# Design review: a minibinder against an AlpA family regulator

The starting design is a 78-residue helical minibinder modelled against an AlpA family transcriptional regulator from Paraburkholderia. All structures and binding effects described here are computed, and none has been measured.

Target sequence: MSASKQHKGLRVGCTAAKLGIGISSVWHRAKTEPDFPLPIKIGANTTIWIESELDEYIERQIAKTRGTAHAPISSKTGA

Starting design: MSISLDMSDEEALEIFDLFYEAAKKARPDDYDLEMILYMMIISALIEEGYSHEEKDKFLVKHQDLIEEFLDKKAKEDD

Predicted complex (target, then binder):
């Protein structure tokens, strides 16, 4: 494959470390939050999350907590 | 039976096997055995009085061991 495009999958331990939360919180959010990235079962005991989707989730959490840290200031610009 | 931060890999694997087999018996969600194993490990560490930091250290230290164990169990169950 000459293309450099690839999806990086993280198991629950690495997902928790990336988000800075406990492993139980990853499982809980995956089941209860519609906005949490959907896990992918790639084997019977193997669940992964796509890293770029976790990055987008972090951005949404930032916006929720501090407003639009990286996005246009929506209350001021309408975007 | 008693989980501890200083247990060997072999002792840890014995505990993981006990938890995994107990989870299979309870099997409210068979496809969630991975999650249940992690939750049982975390619960056992809580019961022993370990701090958040100590529990995280255990899971990080044994991350590869847990993942290899789970993969092995999936093959055996299949």
């Amino acid at each position: 494959m000459s293309a450099s495009k690839q999806h990086k999958g993280l198991r629950v331990g690495c997902t928790a470390a990336k988000l800075g939360i406990g492993i139980s919180s990853v499982w809980h959010r995956a089941k209860t939050e519609p906005d949490f990235p959907l896990p992918i079962k790639i084997g019977a005991n193997t669940t992964i999350w796509i890293e770029s989707e976790l990055d987008e989730y972090i951005e949404r959490q930032i916006a929720k907590t501090r407003g639009t840290a990286h996005a246009p200031i929506s209350s001021k610009t309408g975007a | 039976m008693s989980i501890s931060l200083d247990m060997s890999d072999e002792e840890a694997l014995e505990i993981f096997d006990l938890f995994y087999e107990a989870a299979k018996k309870a099997r409210p969600d068979d496809y969630d055995l991975e999650m249940i194993l992690y939750m049982m490990i975390i619960s056992a560490l809580i019961e022993e009085g370990y701090s958040h930091e100590e529990k995280d250290k255990f899971l990080v230290k044994h991350q590869d061991l847990i993942e290899e164990f789970l993969d092995k169990k999936a093959k055996e169950d299949d």

The binder meets the target mainly through its second and third helices. On helix 2, Glu34 forms a salt bridge with target Arg11, hydrogen bonds to target Thr47 and lies against target Trp27 and Asn45. Further along, Met35, Tyr38, Met39 and Ile42 cover a helical surface of the target made up of Val12, Ile23, Ser24 and Trp27.

On helix 3, binder Leu59 rests on target Ile23, Glu67 and Asp71 meet target Arg11, and Asp71 also hydrogen bonds to target Thr46. Binder Leu70 and Ala74 lie against the target's loop residue Asn45, which Tyr20 reaches from helix 1 with a hydrogen bond.

Each round makes a substitution in the reference, the best design so far, and is compared with it.

## Round 1: Met1Pro

Met1Pro leaves predicted binding about the same. The binder's first residue lies in a loop and has no lasting contact with the target as either methionine or proline, which probably explains the indifference. The starting design remains the reference.

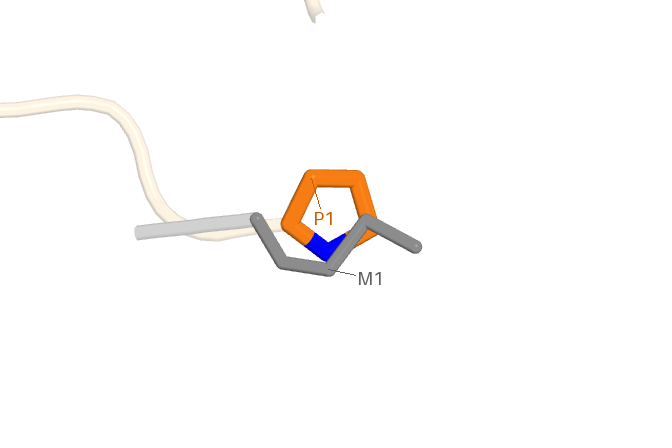
Met1Pro, with the old side chain in gray and the new one in orange; target residues are blue in these close-ups, but none is near enough to appear here. Only one of the repeated predictions is pictured each time, with dashes for its possible hydrogen bonds; the text counts only contacts that most of the models share.

## Round 2: Glu34Ala

With Glu34Ala, the design is predicted to bind far worse, and no reliable complex emerges. In the reference, this helix 2 glutamate links target Arg11 and Thr47 while lying against Trp27 and Asn45. Alanine has neither the charge nor the reach for those polar interactions, a likely reason for the loss. The substitution is dropped.

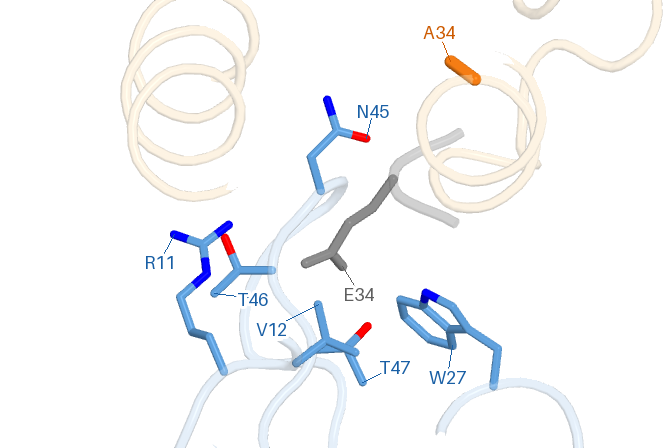
Glu34Ala laid onto the reference pose, among target Arg11, Trp27, Asn45 and Thr47.

## Round 3: Leu70Glu

The predicted effect of Leu70Glu is strongly negative. On helix 3, the leucine sits against target Asn45 and shares a backbone hydrogen bond with it, whereas the variant cannot be placed on the target with confidence. A carboxylate may be costly in a space that suits a nonpolar side chain. Leu70 stays.

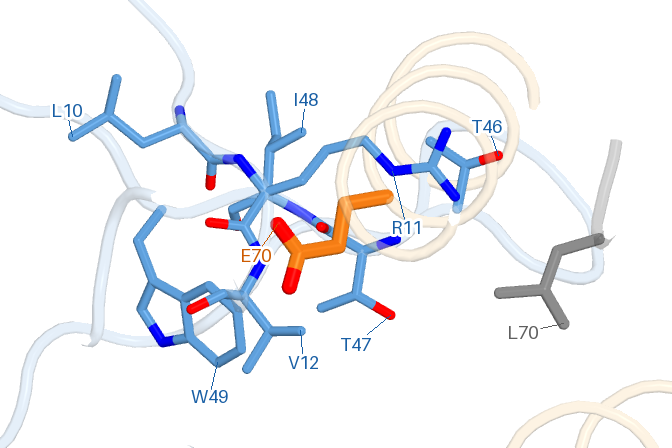
Leu70Glu laid onto the reference pose, near target Arg11, Val12, Thr46 and Thr47.

## Round 4: Leu33His

Leu33His is predicted to bind worse. Both leucine and histidine only graze target Asn45 from helix 2, and binder Tyr20 actually gains packing against that asparagine. The contacts do not explain the decline, and the reference keeps its leucine.

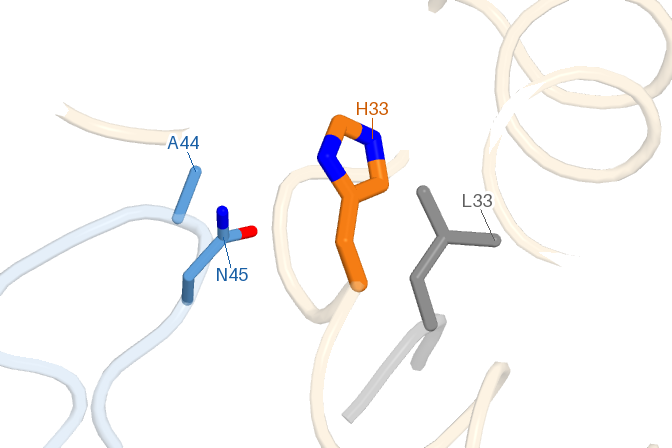
Leu33His beside target Ala44 and Asn45.

## Round 5: Ala74Ile

For Ala74Ile, the predicted effect is negative. Isoleucine lies against target Asn45 from helix 3, as alanine does. Elsewhere, binder Glu34 loses its hydrogen bond to the target Thr47 side chain, Asp71 loses its bond to target Thr46, and Met39 leaves target Ser24. The bulkier, branched residue may nudge the binder into a less favorable position. Alanine is retained.

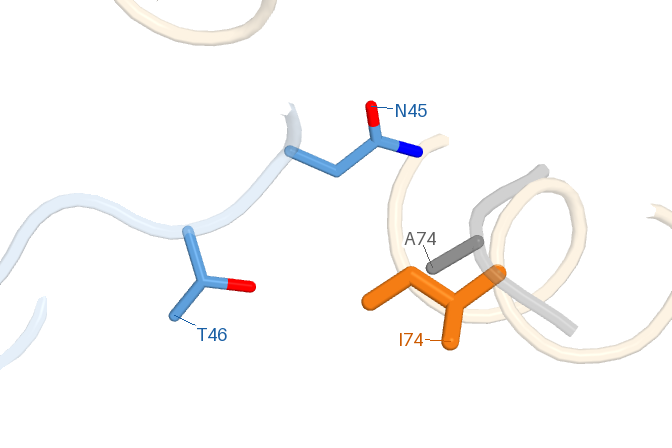
Ala74Ile near target Asn45 and Thr46, with the old binder laid onto the new pose.

## Round 6: Glu34Arg

Glu34Arg is predicted to bind much worse and yields no dependable pose. It puts a positive charge where the binder's glutamate pairs with target Arg11. Repulsion may add to the damage, but neutral alanine also fares badly, so losing the glutamate's interactions could be enough. The reference is unchanged.

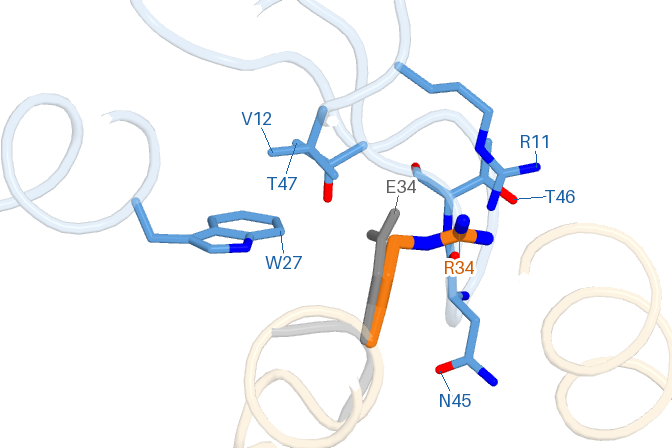
Glu34Arg laid onto the reference pose, with target Arg11, Trp27, Asn45 and Thr47 nearby.

## Round 7: Tyr20Asn

Tyr20Asn has a large negative predicted effect. Tyrosine hydrogen bonds to target Asn45 from helix 1, while the shorter asparagine makes no sustained contact. Binder Glu34 also loses its salt bridge with target Arg11, though it gains packing against target Thr47. A polar group apparently needs the reach of the tyrosine to be useful here, and Tyr20 is kept.

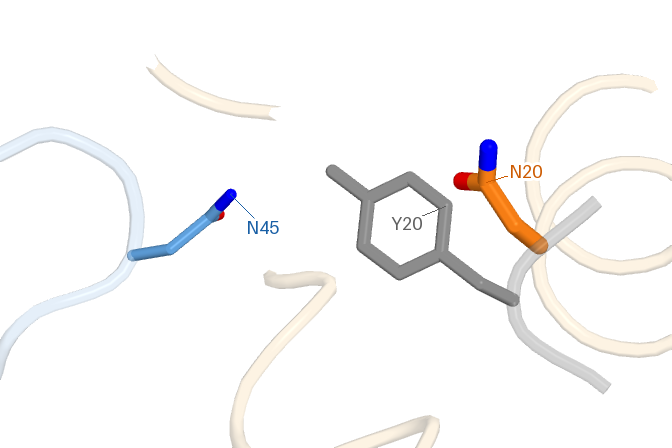
Tyr20Asn and target Asn45.

## Round 8: Tyr20Val

The Tyr20Val variant is predicted to bind far worse, with its placement on the target left uncertain. Valine is short and has no side-chain group to hydrogen bond with target Asn45. Since both a small polar residue and a small nonpolar one do poorly, the tyrosine's length and hydroxyl, or the bulk of its ring, probably matter. The reference stands.

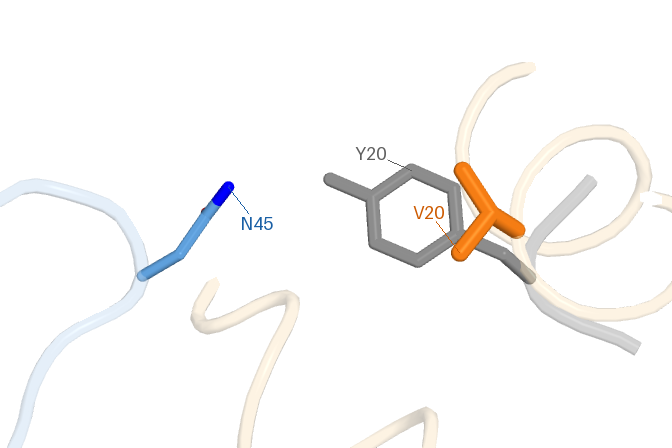
Tyr20Val shown with target Asn45.

## Round 9: Glu34Pro

Predicted binding is much worse with Glu34Pro. Proline still lies against target Trp27 and Asn45, but the links to Arg11 and Thr47 disappear, as do the contacts of binder Met39 with target Ser24 and binder Asp71 with target Thr46.

In exchange, binder Asp30 gains a salt bridge and a backbone hydrogen bond with target Lys41, and Tyr20 settles against target Asn45. These gains do not appear to make up for the missing carboxylate, and the substitution is set aside.

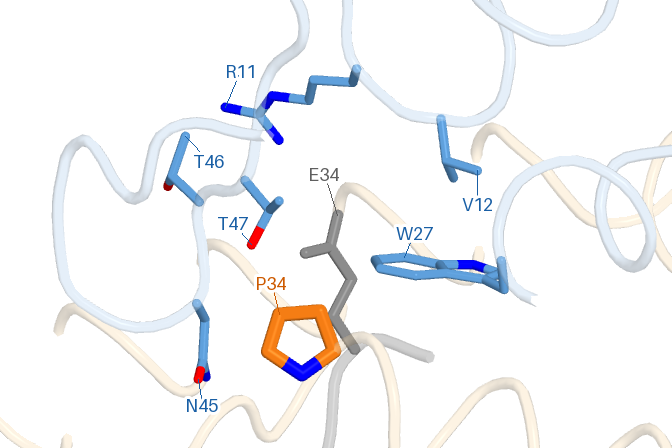
Glu34Pro surrounded by target Arg11, Trp27, Asn45 and Thr47.

## Round 10: Glu34Tyr

The predicted effect of Glu34Tyr is strongly negative. The tyrosine fits against target Val12, Trp27, Asn45 and Thr47 and hydrogen bonds to the Val12 backbone. Binder Asp56 picks up contacts with target Gly22 and Ser24, and Tyr20 packs against target Asn45, while Met39 loses target Ser24 and Asp71 loses target Thr46.

Despite filling the site, tyrosine makes neither the Arg11 salt bridge nor the Thr47 hydrogen bonds. Every replacement tried here lacks the carboxylate, suggesting that the site depends on that group more than on bulk. Glu34 stays.

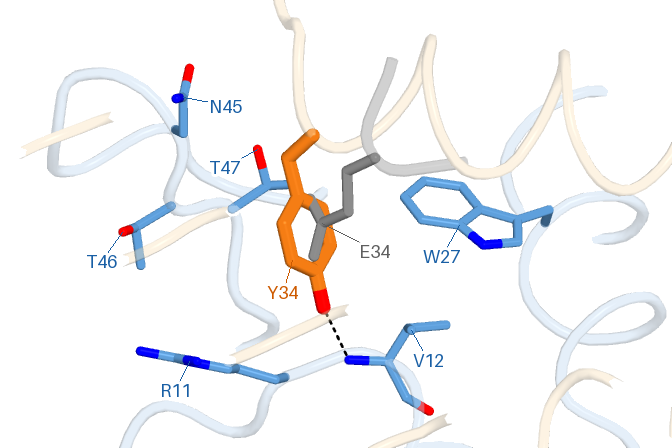
Tyrosine in place of binder Glu34, among target Arg11, Val12, Trp27, Asn45 and Thr47.

## Round 11: Gln63Val

Gln63Val is predicted to bind better. The glutamine on helix 3 only brushes target Gly13 and Cys14, whereas valine packs against target Ile23. A compact hydrophobic residue plausibly suits this isoleucine by extending the nonpolar cover that binder Tyr38 and Leu59 provide. Binder Tyr20 also gains packing with target Asn45, and binder Asp32 with target Lys41.

The contacts lost with Ala74Ile are lost here too: binder Glu34 to the target Thr47 side chain, Met39 to target Ser24, and Asp71 to target Thr46. They therefore seem dispensable, and their loss is unlikely to be the whole explanation for round 5. The Gln63Val design becomes the reference.

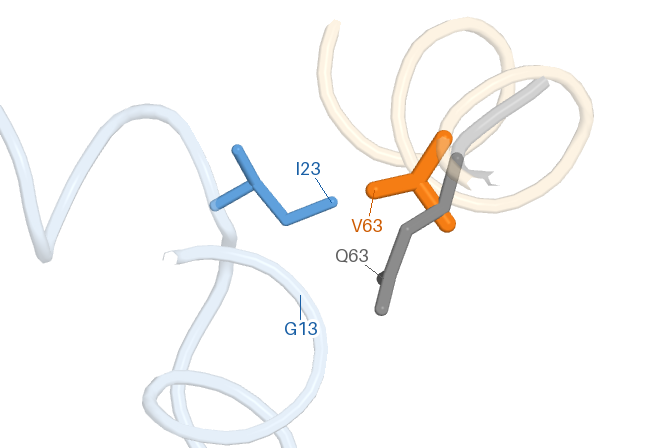
Gln63Val near target Gly13 and Ile23, with the old binder laid onto the new pose.

## Round 12: Tyr31Gly

Tyr31Gly has a positive predicted effect. In the binder loop before helix 2, tyrosine makes only marginal contact with target Ala44, and glycine comes lightly up against target Lys41, Gly43 and Ala44. Such faint contacts do not explain the gain by themselves. Removing the ring and freeing the backbone may let the loop fit this stretch of the target more comfortably. The reference now carries Tyr31Gly + Gln63Val.

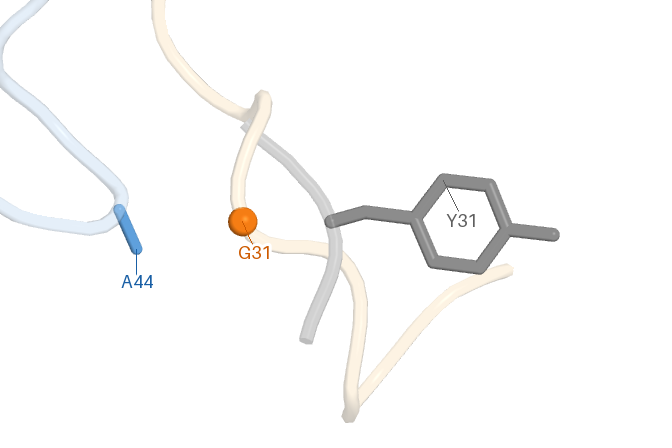
Tyr31Gly next to target Ala44.

## Round 13: Asp30Gly

With Asp30Gly, the design is predicted to bind far worse and has no trustworthy pose. The aspartate hardly reaches target Ala44, so direct contact does not account for the drop. It may help shape the binder's loop, or a glycine beside Gly31 may leave the loop too flexible. Asp30 is retained.

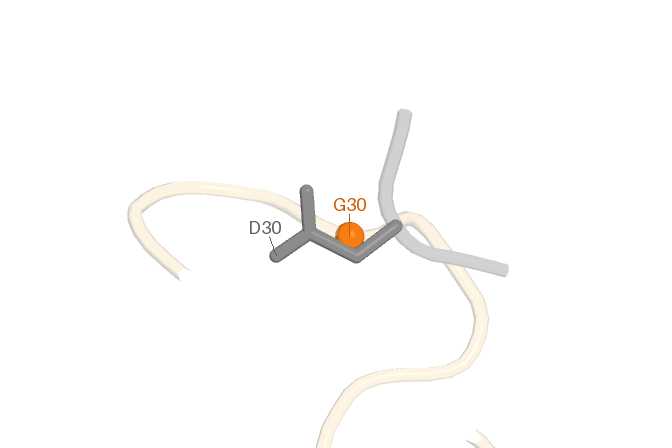
Asp30Gly laid onto the reference pose, with no target residue close enough to draw.

## Round 14: His62Asn

The predicted effect of His62Asn is roughly neutral. Although the position is on helix 3, directly beside binder Val63, neither histidine nor asparagine holds a contact with the target. That fits the lack of change, and the reference keeps His62.

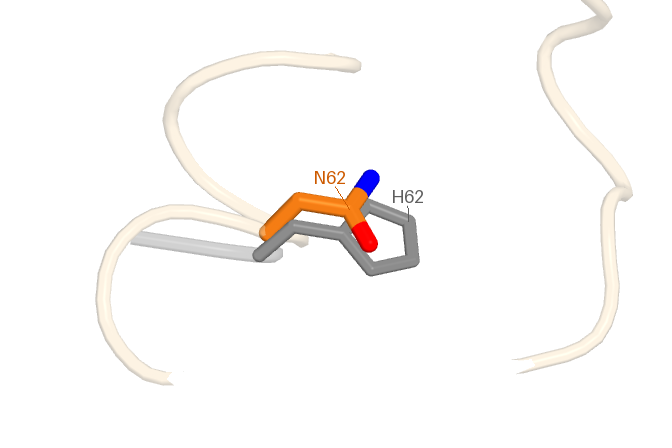
His62Asn, too far from the target for any of its residues to be drawn.

## Round 15: Glu67Gln

Glu67Gln is predicted to bind about as well as the reference. Glutamate lies against target Arg11 from helix 3 without forming a salt bridge, and the similarly shaped glutamine does the same. The negative charge appears unnecessary here, even next to an arginine. The substitution is not carried forward.

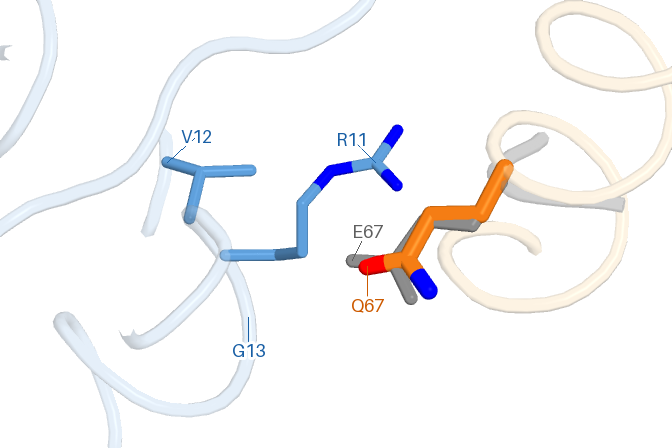
Glu67Gln beside target Arg11, Val12 and Gly13.

## Round 16: Ile42Val

Ile42Val makes predicted binding much worse, and the complex is no longer modelled with confidence. In the current reference, this helix 2 isoleucine rests against target Ser24. Valine is just one carbon smaller, so the large effect hints at a close fit, either against the target or within the binder, though the contacts cannot settle which. Ile42 stays.

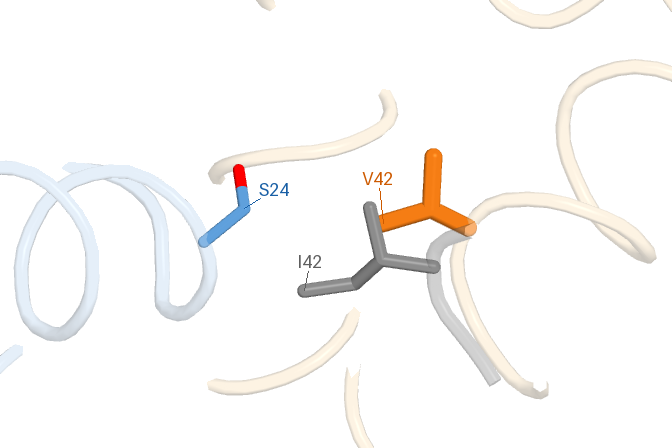
Ile42Val laid onto the reference pose, next to target Ser24.

## Round 17: Leu70His

For Leu70His, the predicted effect is strongly negative, and no convincing pose is found. A flat, polar ring replaces the leucine that lies against target Asn45. Together with the glutamate result, this suggests that the position needs leucine's shape and nonpolar character, even though its target neighbor is polar. The reference is unchanged.

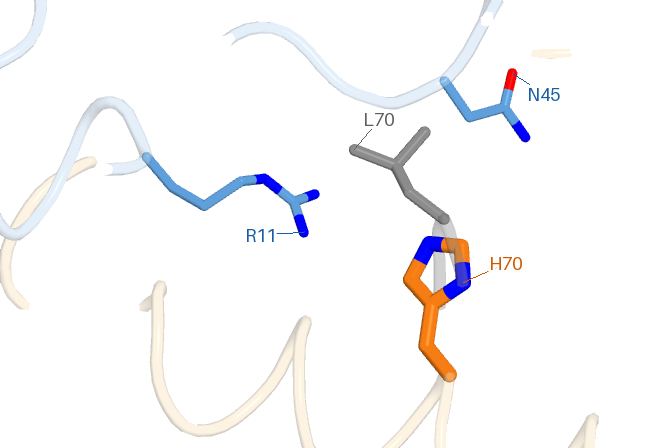
Leu70His laid onto the reference pose, near target Arg11 and Asn45.

## Round 18: Glu67Tyr

Glu67Tyr is predicted to bind far worse, leaving the binder's position on the target unresolved. Since glutamine preserves the contact with target Arg11, loss of charge is an unlikely cause. The wide, rigid ring more probably crowds a space that accepts a slender side chain. Glu67 is kept.

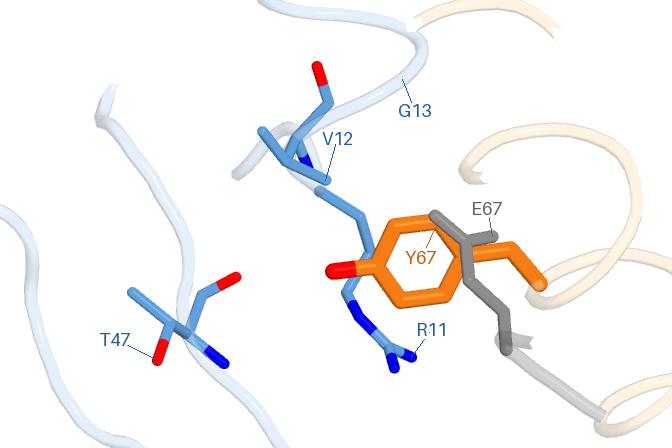
Glu67Tyr laid onto the reference pose, near target Arg11, Val12, Gly13 and Thr47.

## The final design

The best design overall carries Tyr31Gly + Gln63Val. It is predicted to bind far better than the starting design, and its interface is modelled with confidence.

Final sequence: MSISLDMSDEEALEIFDLFYEAAKKARPDDGDLEMILYMMIISALIEEGYSHEEKDKFLVKHVDLIEEFLDKKAKEDD

Binder Val63 joins Tyr38 and Leu59 around target Ile23, while Met35, Tyr38 and Met39 lie against target Trp27. Just after Gly31, binder Asp32 forms a salt bridge with target Lys41, and the backbones of Leu33 and Glu34 hydrogen bond to the backbone of target Ala44.

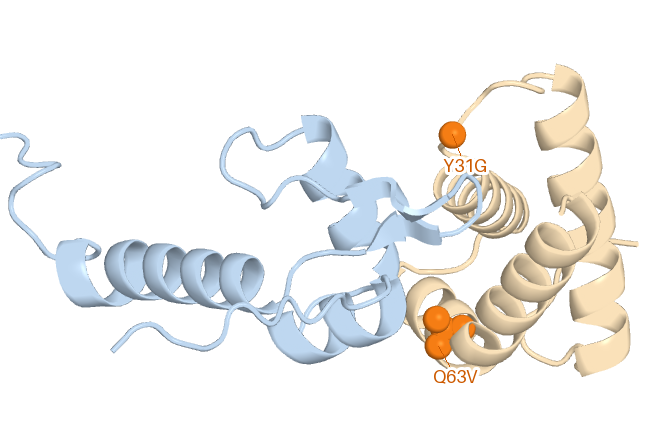
The final complex, with the target in pale blue, the binder in pale orange and the substituted positions as orange spheres.

## What this target wants from a binder

The predictions favor a polar anchor beside a closely fitted hydrophobic patch. The anchor is a glutamate at binder position 34, paired with target Arg11 and hydrogen bonded to the target Thr47 backbone. Around target Asn45, they favor the long reach of binder Tyr20, the nonpolar Leu70 and the small Ala74. On the target's Ile23 and Ser24 surface, they favor valine at binder position 63 and isoleucine at 42. Binder Tyr38, Leu59, Met35, Met39 and Asp71 also take part in the interface, but their individual importance is untested.

Near target Lys41 and Ala44, the preferred binder residues are Asp30, Gly31 and Leu33. Binder position 67 accepts a slender side chain, acidic or neutral, and positions 1 and 62 tolerate the substitutions tried.

The predictions argue against removing the binder's Glu34 carboxylate, shortening Tyr20 or Ile42, putting polar residues at 70, adding bulk at 67 or 74, and introducing glycine at 30 or histidine at 33. Extra contacts elsewhere do not rescue predicted binding in any variant that gives up the anchor.